The target was a bacterial PIN domain-containing protein, and the binder was a 68-residue helical minibinder.

Target sequence: MTDVNVILRYLLADHPEFSPQAAQFFEQVRNGAATALIPEGVLVECVYVLMKFYAVPRPEVAEKLSQVISYRGVVNPNREILLEALALLTRHAIDIVDAMVFVTAQHHGWTTFSFDQDIHKLERETDDSAG

Starting binder: MSARFEEIRGLSPSERIEVALRAIAEIIEEYRERRERKGGRLSELEDRLFALALRRFLRILAELAEEL

The predicted pose of the binder on its target:
């Protein structure tokens, strides 16, 4: 389980001792040599701190966190939810909580439909309509 | 990311407290506005996520206050 401060020290490179350690860890996560689990709450905390305390532009926050979530060693079962929520964040019309709630609801619907025999057909039709 | 971070690092302790207080106010306003839109009730997920964001900033504020 990865803490908010570890991610912040990594992305900001702002601590002479802890940032190099975070960078070493995340490089191992990036190439799959180490594993990390980033809870959705930790992601939300990171977005709020980066945007509201450090004034990082919304598109940059979404880009940097999406890169981390996409690292080979990230084993989050909800990784797709996190990435989709971050993508919605760049649209400026939605905050991270709204994005997380929306994507979580869709993913539960997609997951439920995937376990039903007929749901795979509906998922393909829905994806085609949305695309 | 470094450019905006460098701006924060150039602020005095009291100026950083002001930034943290503004962030807290914005989080509270977002929460109140969402509750209003939804008739006064949010899901457990929404409540949890807002509480985590608020708690994080309260920790930041407490740490900044120790620097005074």
């Amino acid at each position: 389980m990865t803490d908010v401060n570890v991610i912040l020290r990594y992305l900001l490179a702002d601590h002479p001792e802890f940032s190099p350690q975070a960078a070493q860890f995340f490089e191992q996560v990036r190439n799959g040599a180490a594993t990390a689990l980033i809870p959705e709450g930790v992601l939300v905390e990171c977005v709020y701190v980066l945007m509201k305390f450090y004034a990082v532009p919304r598109p940059e926050v979404a880009e940097k966190l999406s890169q981390v979530i996409s690292y080979r060693g990230v084993v989050n079962p909800n990784r797709e939810i996190l990435l989709e929520a971050l993508a919605l964040l760049t649209r400026h019309a939605i905050d991270i909580v709204d994005a997380m709630v929306f994507v979580t609801a869709q993913h539960h619907g997609w997951t439920t439909f995937s376990f039903d025999q007929d749901i795979h057909k509906l998922e393909r039709e829905t994806d085609d309509s949305a695309g | 990311m470094s450019a905006r971070f460098e701006e924060i690092r150039g602020l005095s302790p009291s100026e950083r407290i002001e930034v943290a207080l503004r962030a807290i106010a914005e989080i509270i306003e977002e929460y109140r506005e969402r509750r209003e839109r939804k008739g006064g009730r949010l899901s457990e997920l929404e409540d949890r996520l807002f509480a985590l964001a608020l708690r994080r900033f309260l920790r930041i504020l407490a740490e900044l206050a120790e620097e005074l």

The site was mostly helical. At its centre lay the target's Tyr48, Val49, Lys52 and Phe53, with Leu11 and Leu12 toward one end and Asp95, Val97 and Asp98 toward the other. All structures and binding effects here were computed rather than measured, and they could be mistaken.

## Mutant 1

A20L/R56N/F57L was predicted to be strongly deleterious, and no reliable complex emerged. The binder's Ala20 and Phe57 had both rested against target Phe53, while its Arg56 had formed a salt bridge with Glu45. Asparagine is short and uncharged, so it could not replace that bridge. The starting design remained the current lead.

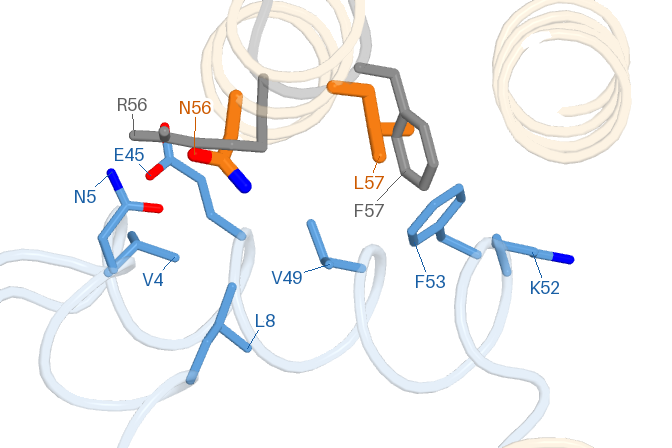
R56N/F57L near target Glu45, Val49 and Phe53, with old side chains gray, new ones orange and target residues blue. Each close-up shows one of several predicted models, with close polar atoms joined by dashes; only those that persist from model to model count as bonds in the text.

## Mutant 2

A20H/F50A came out behind in the prediction. The binder adopted a different pose, with His20 hydrogen-bonding to target Tyr54, where alanine had touched Phe53. Shrinking binder Phe50 also removed its hydrophobic contact with target Val97.

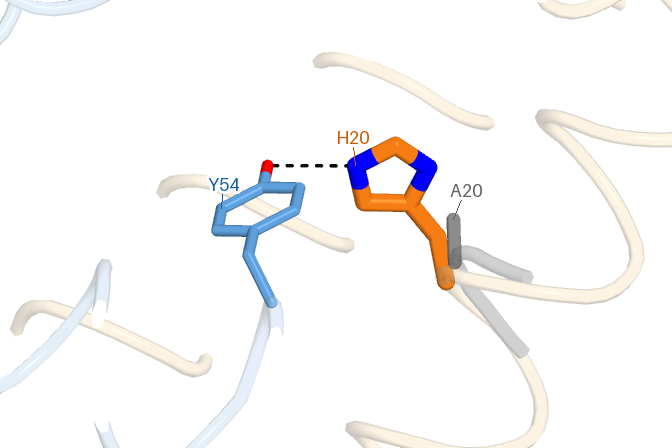
A20H beside target Tyr54, with the old binder overlaid on the new pose.

## Mutant 3

M1A/R4T was predicted to be neutral. The binder's Met1 had lain against target Leu11, Leu12, Glu60 and Lys64, and its Arg4 against Ala55. Alanine held no lasting contact and threonine only grazed Tyr54, so the original contacts seemed dispensable. The current lead stayed.

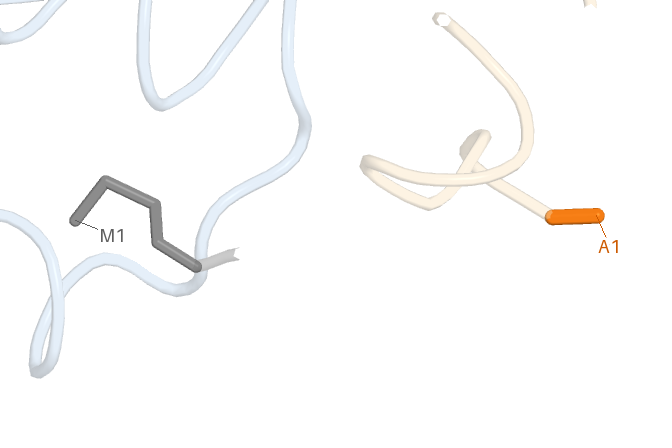
M1A, with the old binder overlaid on the new pose.

## Mutant 4

E26M/R37E was deleterious in the prediction. It removed the salt bridges from binder Glu26 to target Lys52 and from binder Arg37 to target Asp98. The pose shifted, and new hydrogen bonds near the binder's N-terminus apparently did not make up for the lost charge pairing.

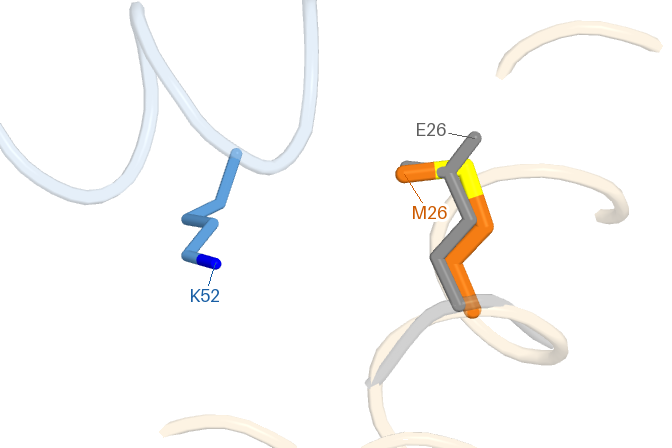
E26M beside target Lys52, with the old binder overlaid on the new pose.

## Mutant 5

M1L/F5Y/V19I came out level in the prediction and was not kept. The binder's Leu1 still met target Leu11 and Leu12, and its Ile19 still met Phe53. Its Tyr5 traded contact with target Tyr54 for a hydrogen bond to the Asp14 backbone. These conservative changes largely preserved the local chemistry.

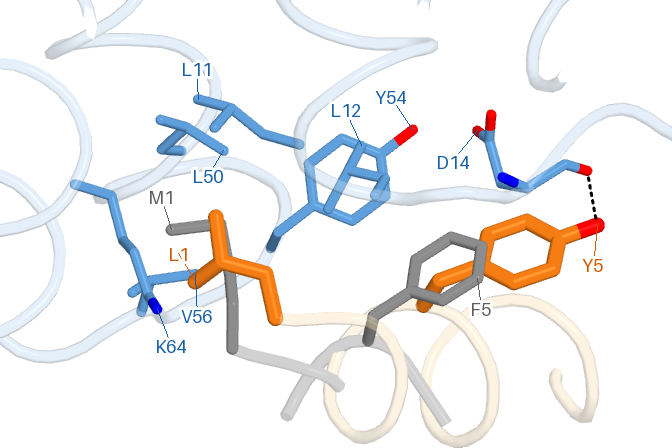
M1L/F5Y among target Leu11, Leu12, Asp14 and Tyr54.

## Mutant 6

F5L/F57L/L64A fell far behind in the prediction. The binder's Phe57 had spanned target Tyr48, Val49, Lys52 and Phe53, whereas leucine only brushed Val49 and Phe53. Binder Ala64 no longer reached Phe53, and Leu5 lost Asp14. Thinning the hydrophobic cover around target Phe53 was a likely cost.

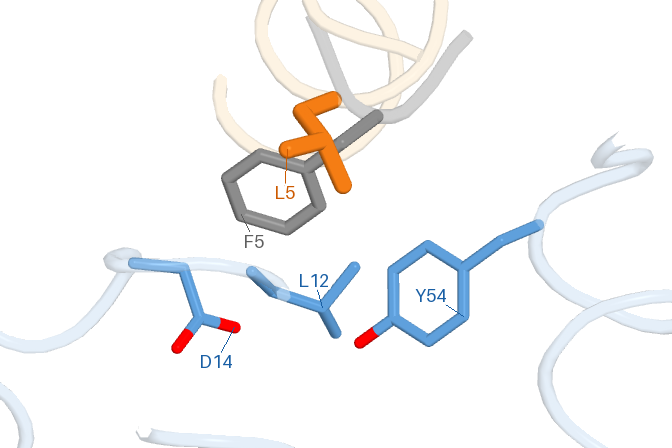
F5L near target Leu12, Asp14 and Tyr54.

## Mutant 7

F5G/I27W was predicted to be strongly deleterious, leaving the binder's placement uncertain. Glycine removed the ring that had met target Leu12 and Tyr54, and it tends to weaken helices. Tryptophan may also have been too large where binder Ile27 had fitted against target Tyr48 and Lys52.

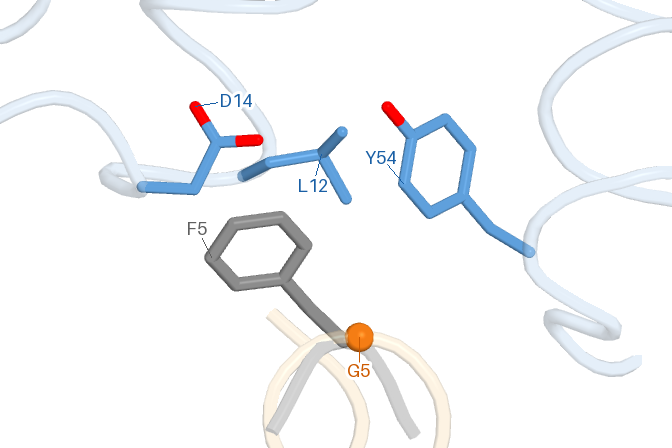
F5G near target Leu12, Asp14 and Tyr54.

## Mutant 8

M1N/R56Y came out far behind in the prediction, without a dependable binding mode. Since binder Met1 had already been replaced without evident harm, suspicion fell on the loss of Arg56. Tyrosine offered target Glu45 no positive charge and put a rigid ring beside Val4 and Val49.

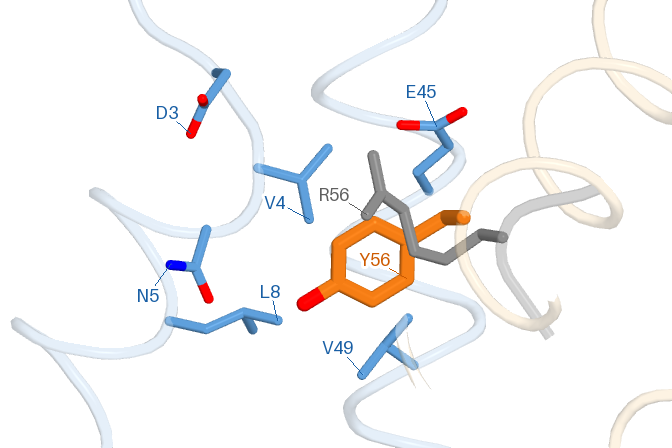
R56Y near target Val4, Glu45 and Val49.

## Mutant 9

M1N/R4H was predicted to be beneficial and became the current lead. The binder's Arg4 had touched only target Ala55, but histidine hydrogen-bonded to that residue's backbone and extended to Val56 and Pro57. Binder Asn1 merely skimmed target Lys64. The histidine's fit against the loop was the likelier explanation, though it was not tested alone.

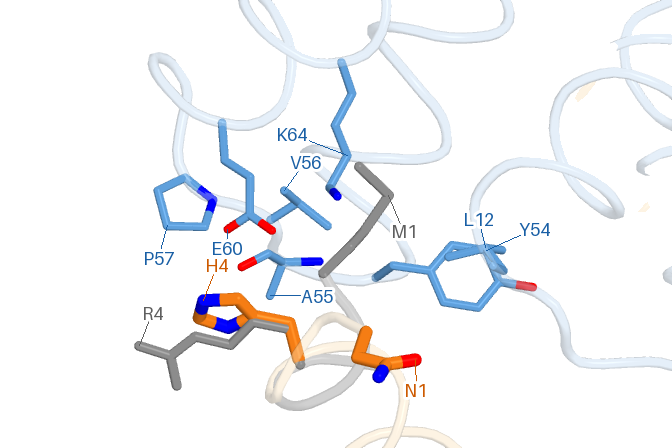
M1N/R4H near target Ala55, Val56, Pro57 and Lys64.

## Mutant 10

R48A/L52F was strongly deleterious in the prediction. Alanine abolished the salt bridge from binder Arg48 to target Glu40. The binder's Phe52 touched target Gly41 and Glu45 just as leucine had, so its extra bulk found no new partner to offset that loss.

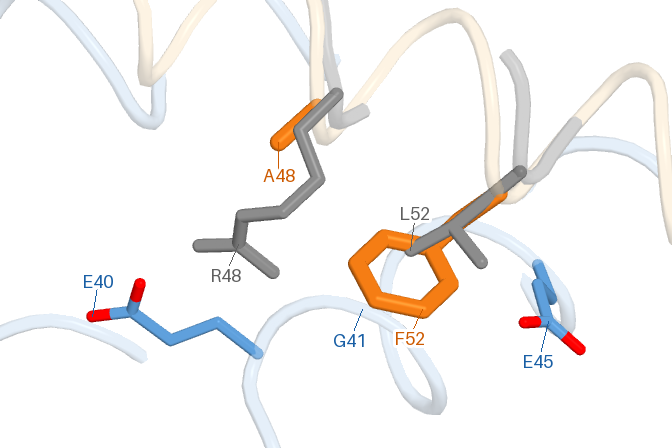
R48A/L52F beside target Glu40, Gly41 and Glu45.

## Mutant 11

A23L/F57L came out far behind in the prediction, and the binder could not be placed reliably. Leucine may have crowded target Lys52, which binder Ala23 had touched. Meanwhile, position 57 again lost the ring that had covered the centre of the site.

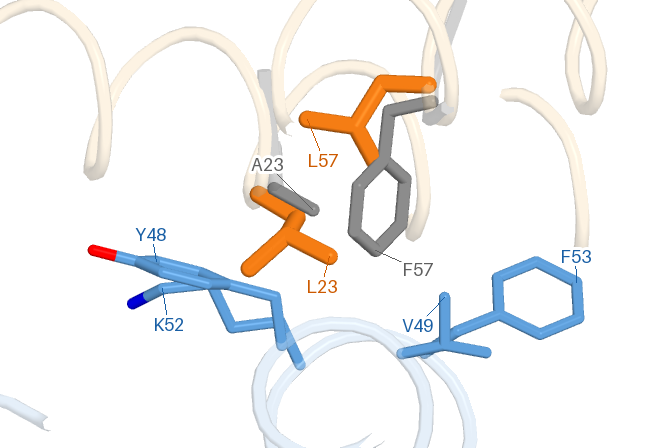
A23L/F57L overlaid on the earlier pose, near target Tyr48, Val49, Lys52 and Phe53.

## Mutant 12

R16W/A23I was predicted to be strongly deleterious, with no trustworthy complex. The binder's Arg16 had only grazed target Phe53, and tryptophan added bulk there. Position 23 also grew again, consistent with limited room against target Lys52, although neither mutation was isolated.

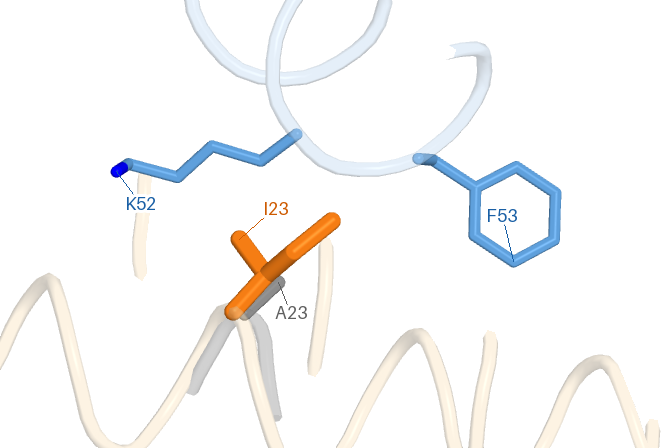
A23I overlaid on the earlier pose, near target Lys52 and Phe53.

## Mutant 13

R37P/A53S landed far behind in the prediction. Binder Ser53 kept alanine's contact with target Tyr48, while Pro37 lost only a marginal one with Asp98. Proline may have distorted the second helix, which would fit the rearrangement elsewhere, including binder Ile8 leaving target Phe53.

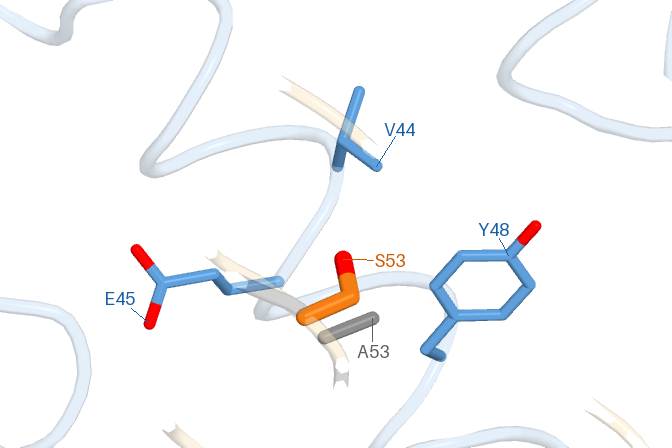
A53S near target Val44, Glu45 and Tyr48.

## Mutant 14

H4R/F57Y was predicted to be strongly deleterious, and the docking became uncertain. The binder gave up the histidine that had fitted target Ala55, Val56 and Pro57. Arginine had been tolerated there originally, so the new hydroxyl at position 57, in largely nonpolar surroundings, was the more probable problem.

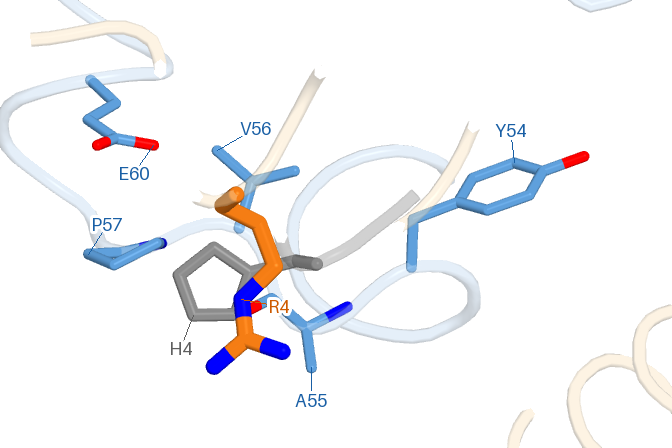
H4R near target Ala55, Val56 and Pro57.

## Mutant 15

L45I/L52N came out far behind in the prediction, with no well-defined arrangement. The binder's Leu45 had touched target Val101, and its Leu52 had lain over Gly41 and Glu45. Asparagine made the latter position polar, and both replacements favor helices less than leucine does.

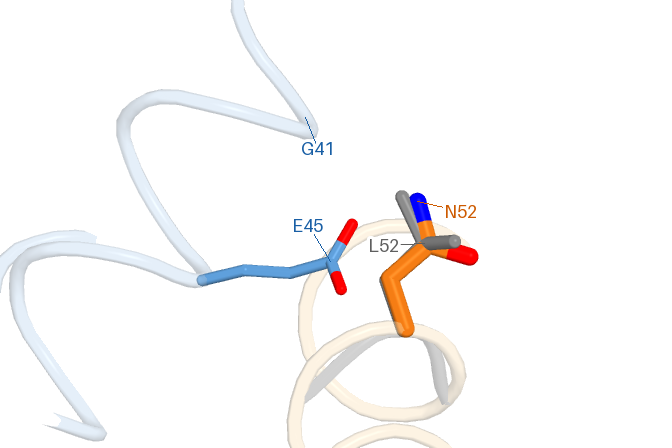
L52N overlaid on the earlier pose, beside target Gly41 and Glu45.

## Mutant 16

N1M/F5Y/F57H was predicted to be deleterious. Binder Met1 regained target Leu11, and Tyr5 hydrogen-bonded to the Asp14 backbone but left Leu12 and Tyr54. The binder's His57 kept target Tyr48 and Val49 while losing Lys52 and Phe53. That smaller, more polar ring probably covered the centre less well.

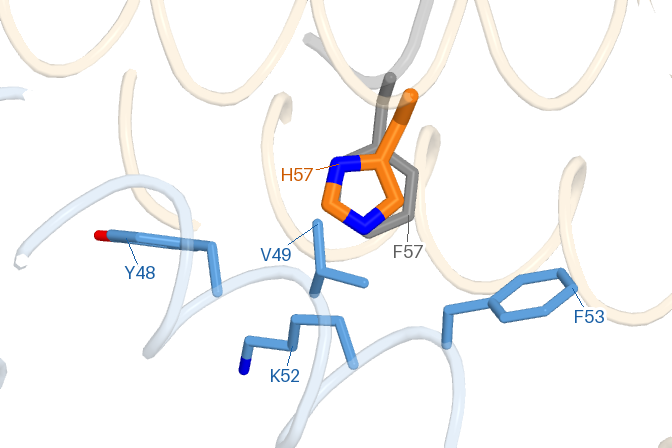
F57H among target Tyr48, Val49, Lys52 and Phe53.

## Mutant 17

L49S/R56N trailed far behind in the prediction and gave no credible complex. Serine stripped away the hydrophobic side chain that had met target Val44 and Val97. Asparagine once more removed the positive partner of target Glu45.

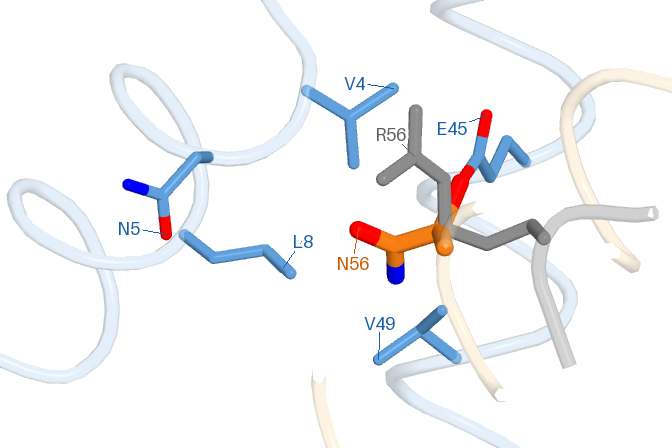
R56N near target Val4, Glu45 and Val49.

## Mutant 18

F57Y/I60N was strongly deleterious in the prediction, leaving the binding mode unresolved. The binder's Phe57 and Ile60 had both covered target Val49 and Phe53. A hydroxyl and an amide would each have to shed water to sit against those nonpolar side chains, a plausible penalty.

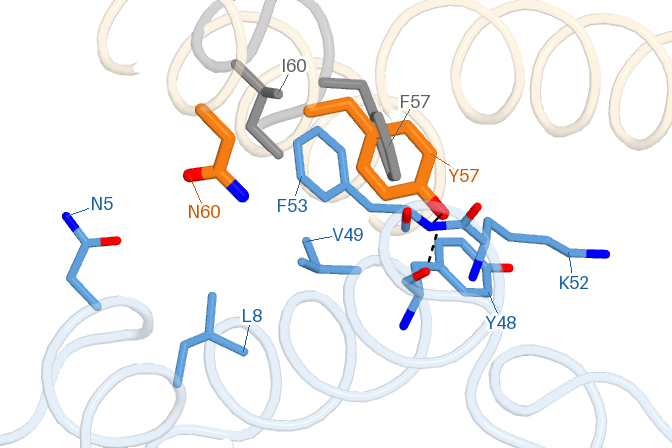
F57Y/I60N near target Tyr48, Val49 and Phe53.

## Mutant 19

N1M/V19I/R34H came out ahead in the prediction and became the current lead. The binder's Arg34 had formed salt bridges with target Asp95 and Asp98, whereas histidine hydrogen-bonded to both and nestled against Val97. Binder Met1 settled over target Leu11, Leu12 and Val56, and Ile19 kept the contact with Phe53. The gain could not be assigned to a single mutation.

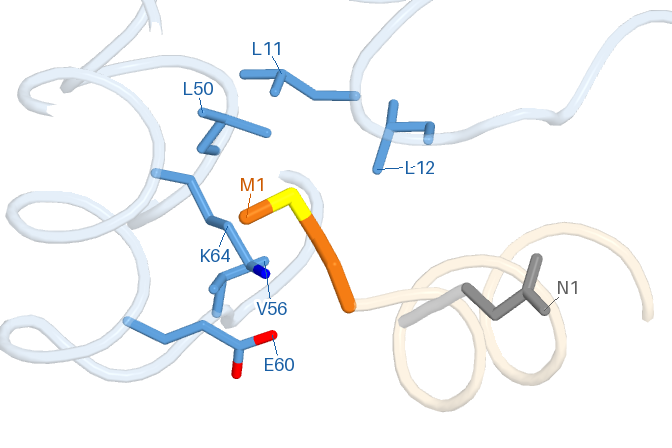
N1M among target Leu11, Leu12, Val56, Glu60 and Lys64, with the old binder overlaid on the new pose.

## The overall design

Mutant 19 was the best design, differing from the start by R4H/V19I/R34H. It came out far ahead of the start in the prediction, with a confidently modelled interface.

Final binder: MSAHFEEIRGLSPSERIEIALRAIAEIIEEYREHRERKGGRLSELEDRLFALALRRFLRILAELAEEL

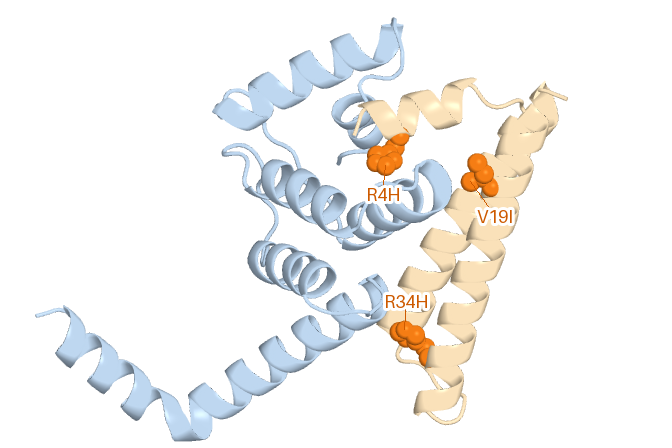
The final complex, with the target pale blue, the binder pale orange and side chains that differ from the start as orange spheres.

The predictions favored a hydrophobic centre, with binder Phe57, Ile60 and Leu64 around target Phe53, and binder Leu49, Phe50 and Leu52 along the adjoining surface. Small alanines appeared to suit binder positions 20 and 23. Around this core, they favored complementary charges, with binder Arg56 facing target Glu45, Arg48 facing Glu40, Glu26 facing Lys52 and Arg37 facing Asp98. The best design also had His4 against the target's Val56 and Pro57, and His34 bonding to its Asp95 and Asp98, while position 1 tolerated several side chains.

Because mutations always came in groups, these preferences remained inferences. The predictions argued against replacing Phe57 or Arg56, making the hydrophobic contacts polar, adding bulk at positions 20, 23 or 27, and putting glycine or proline into the binder's helices.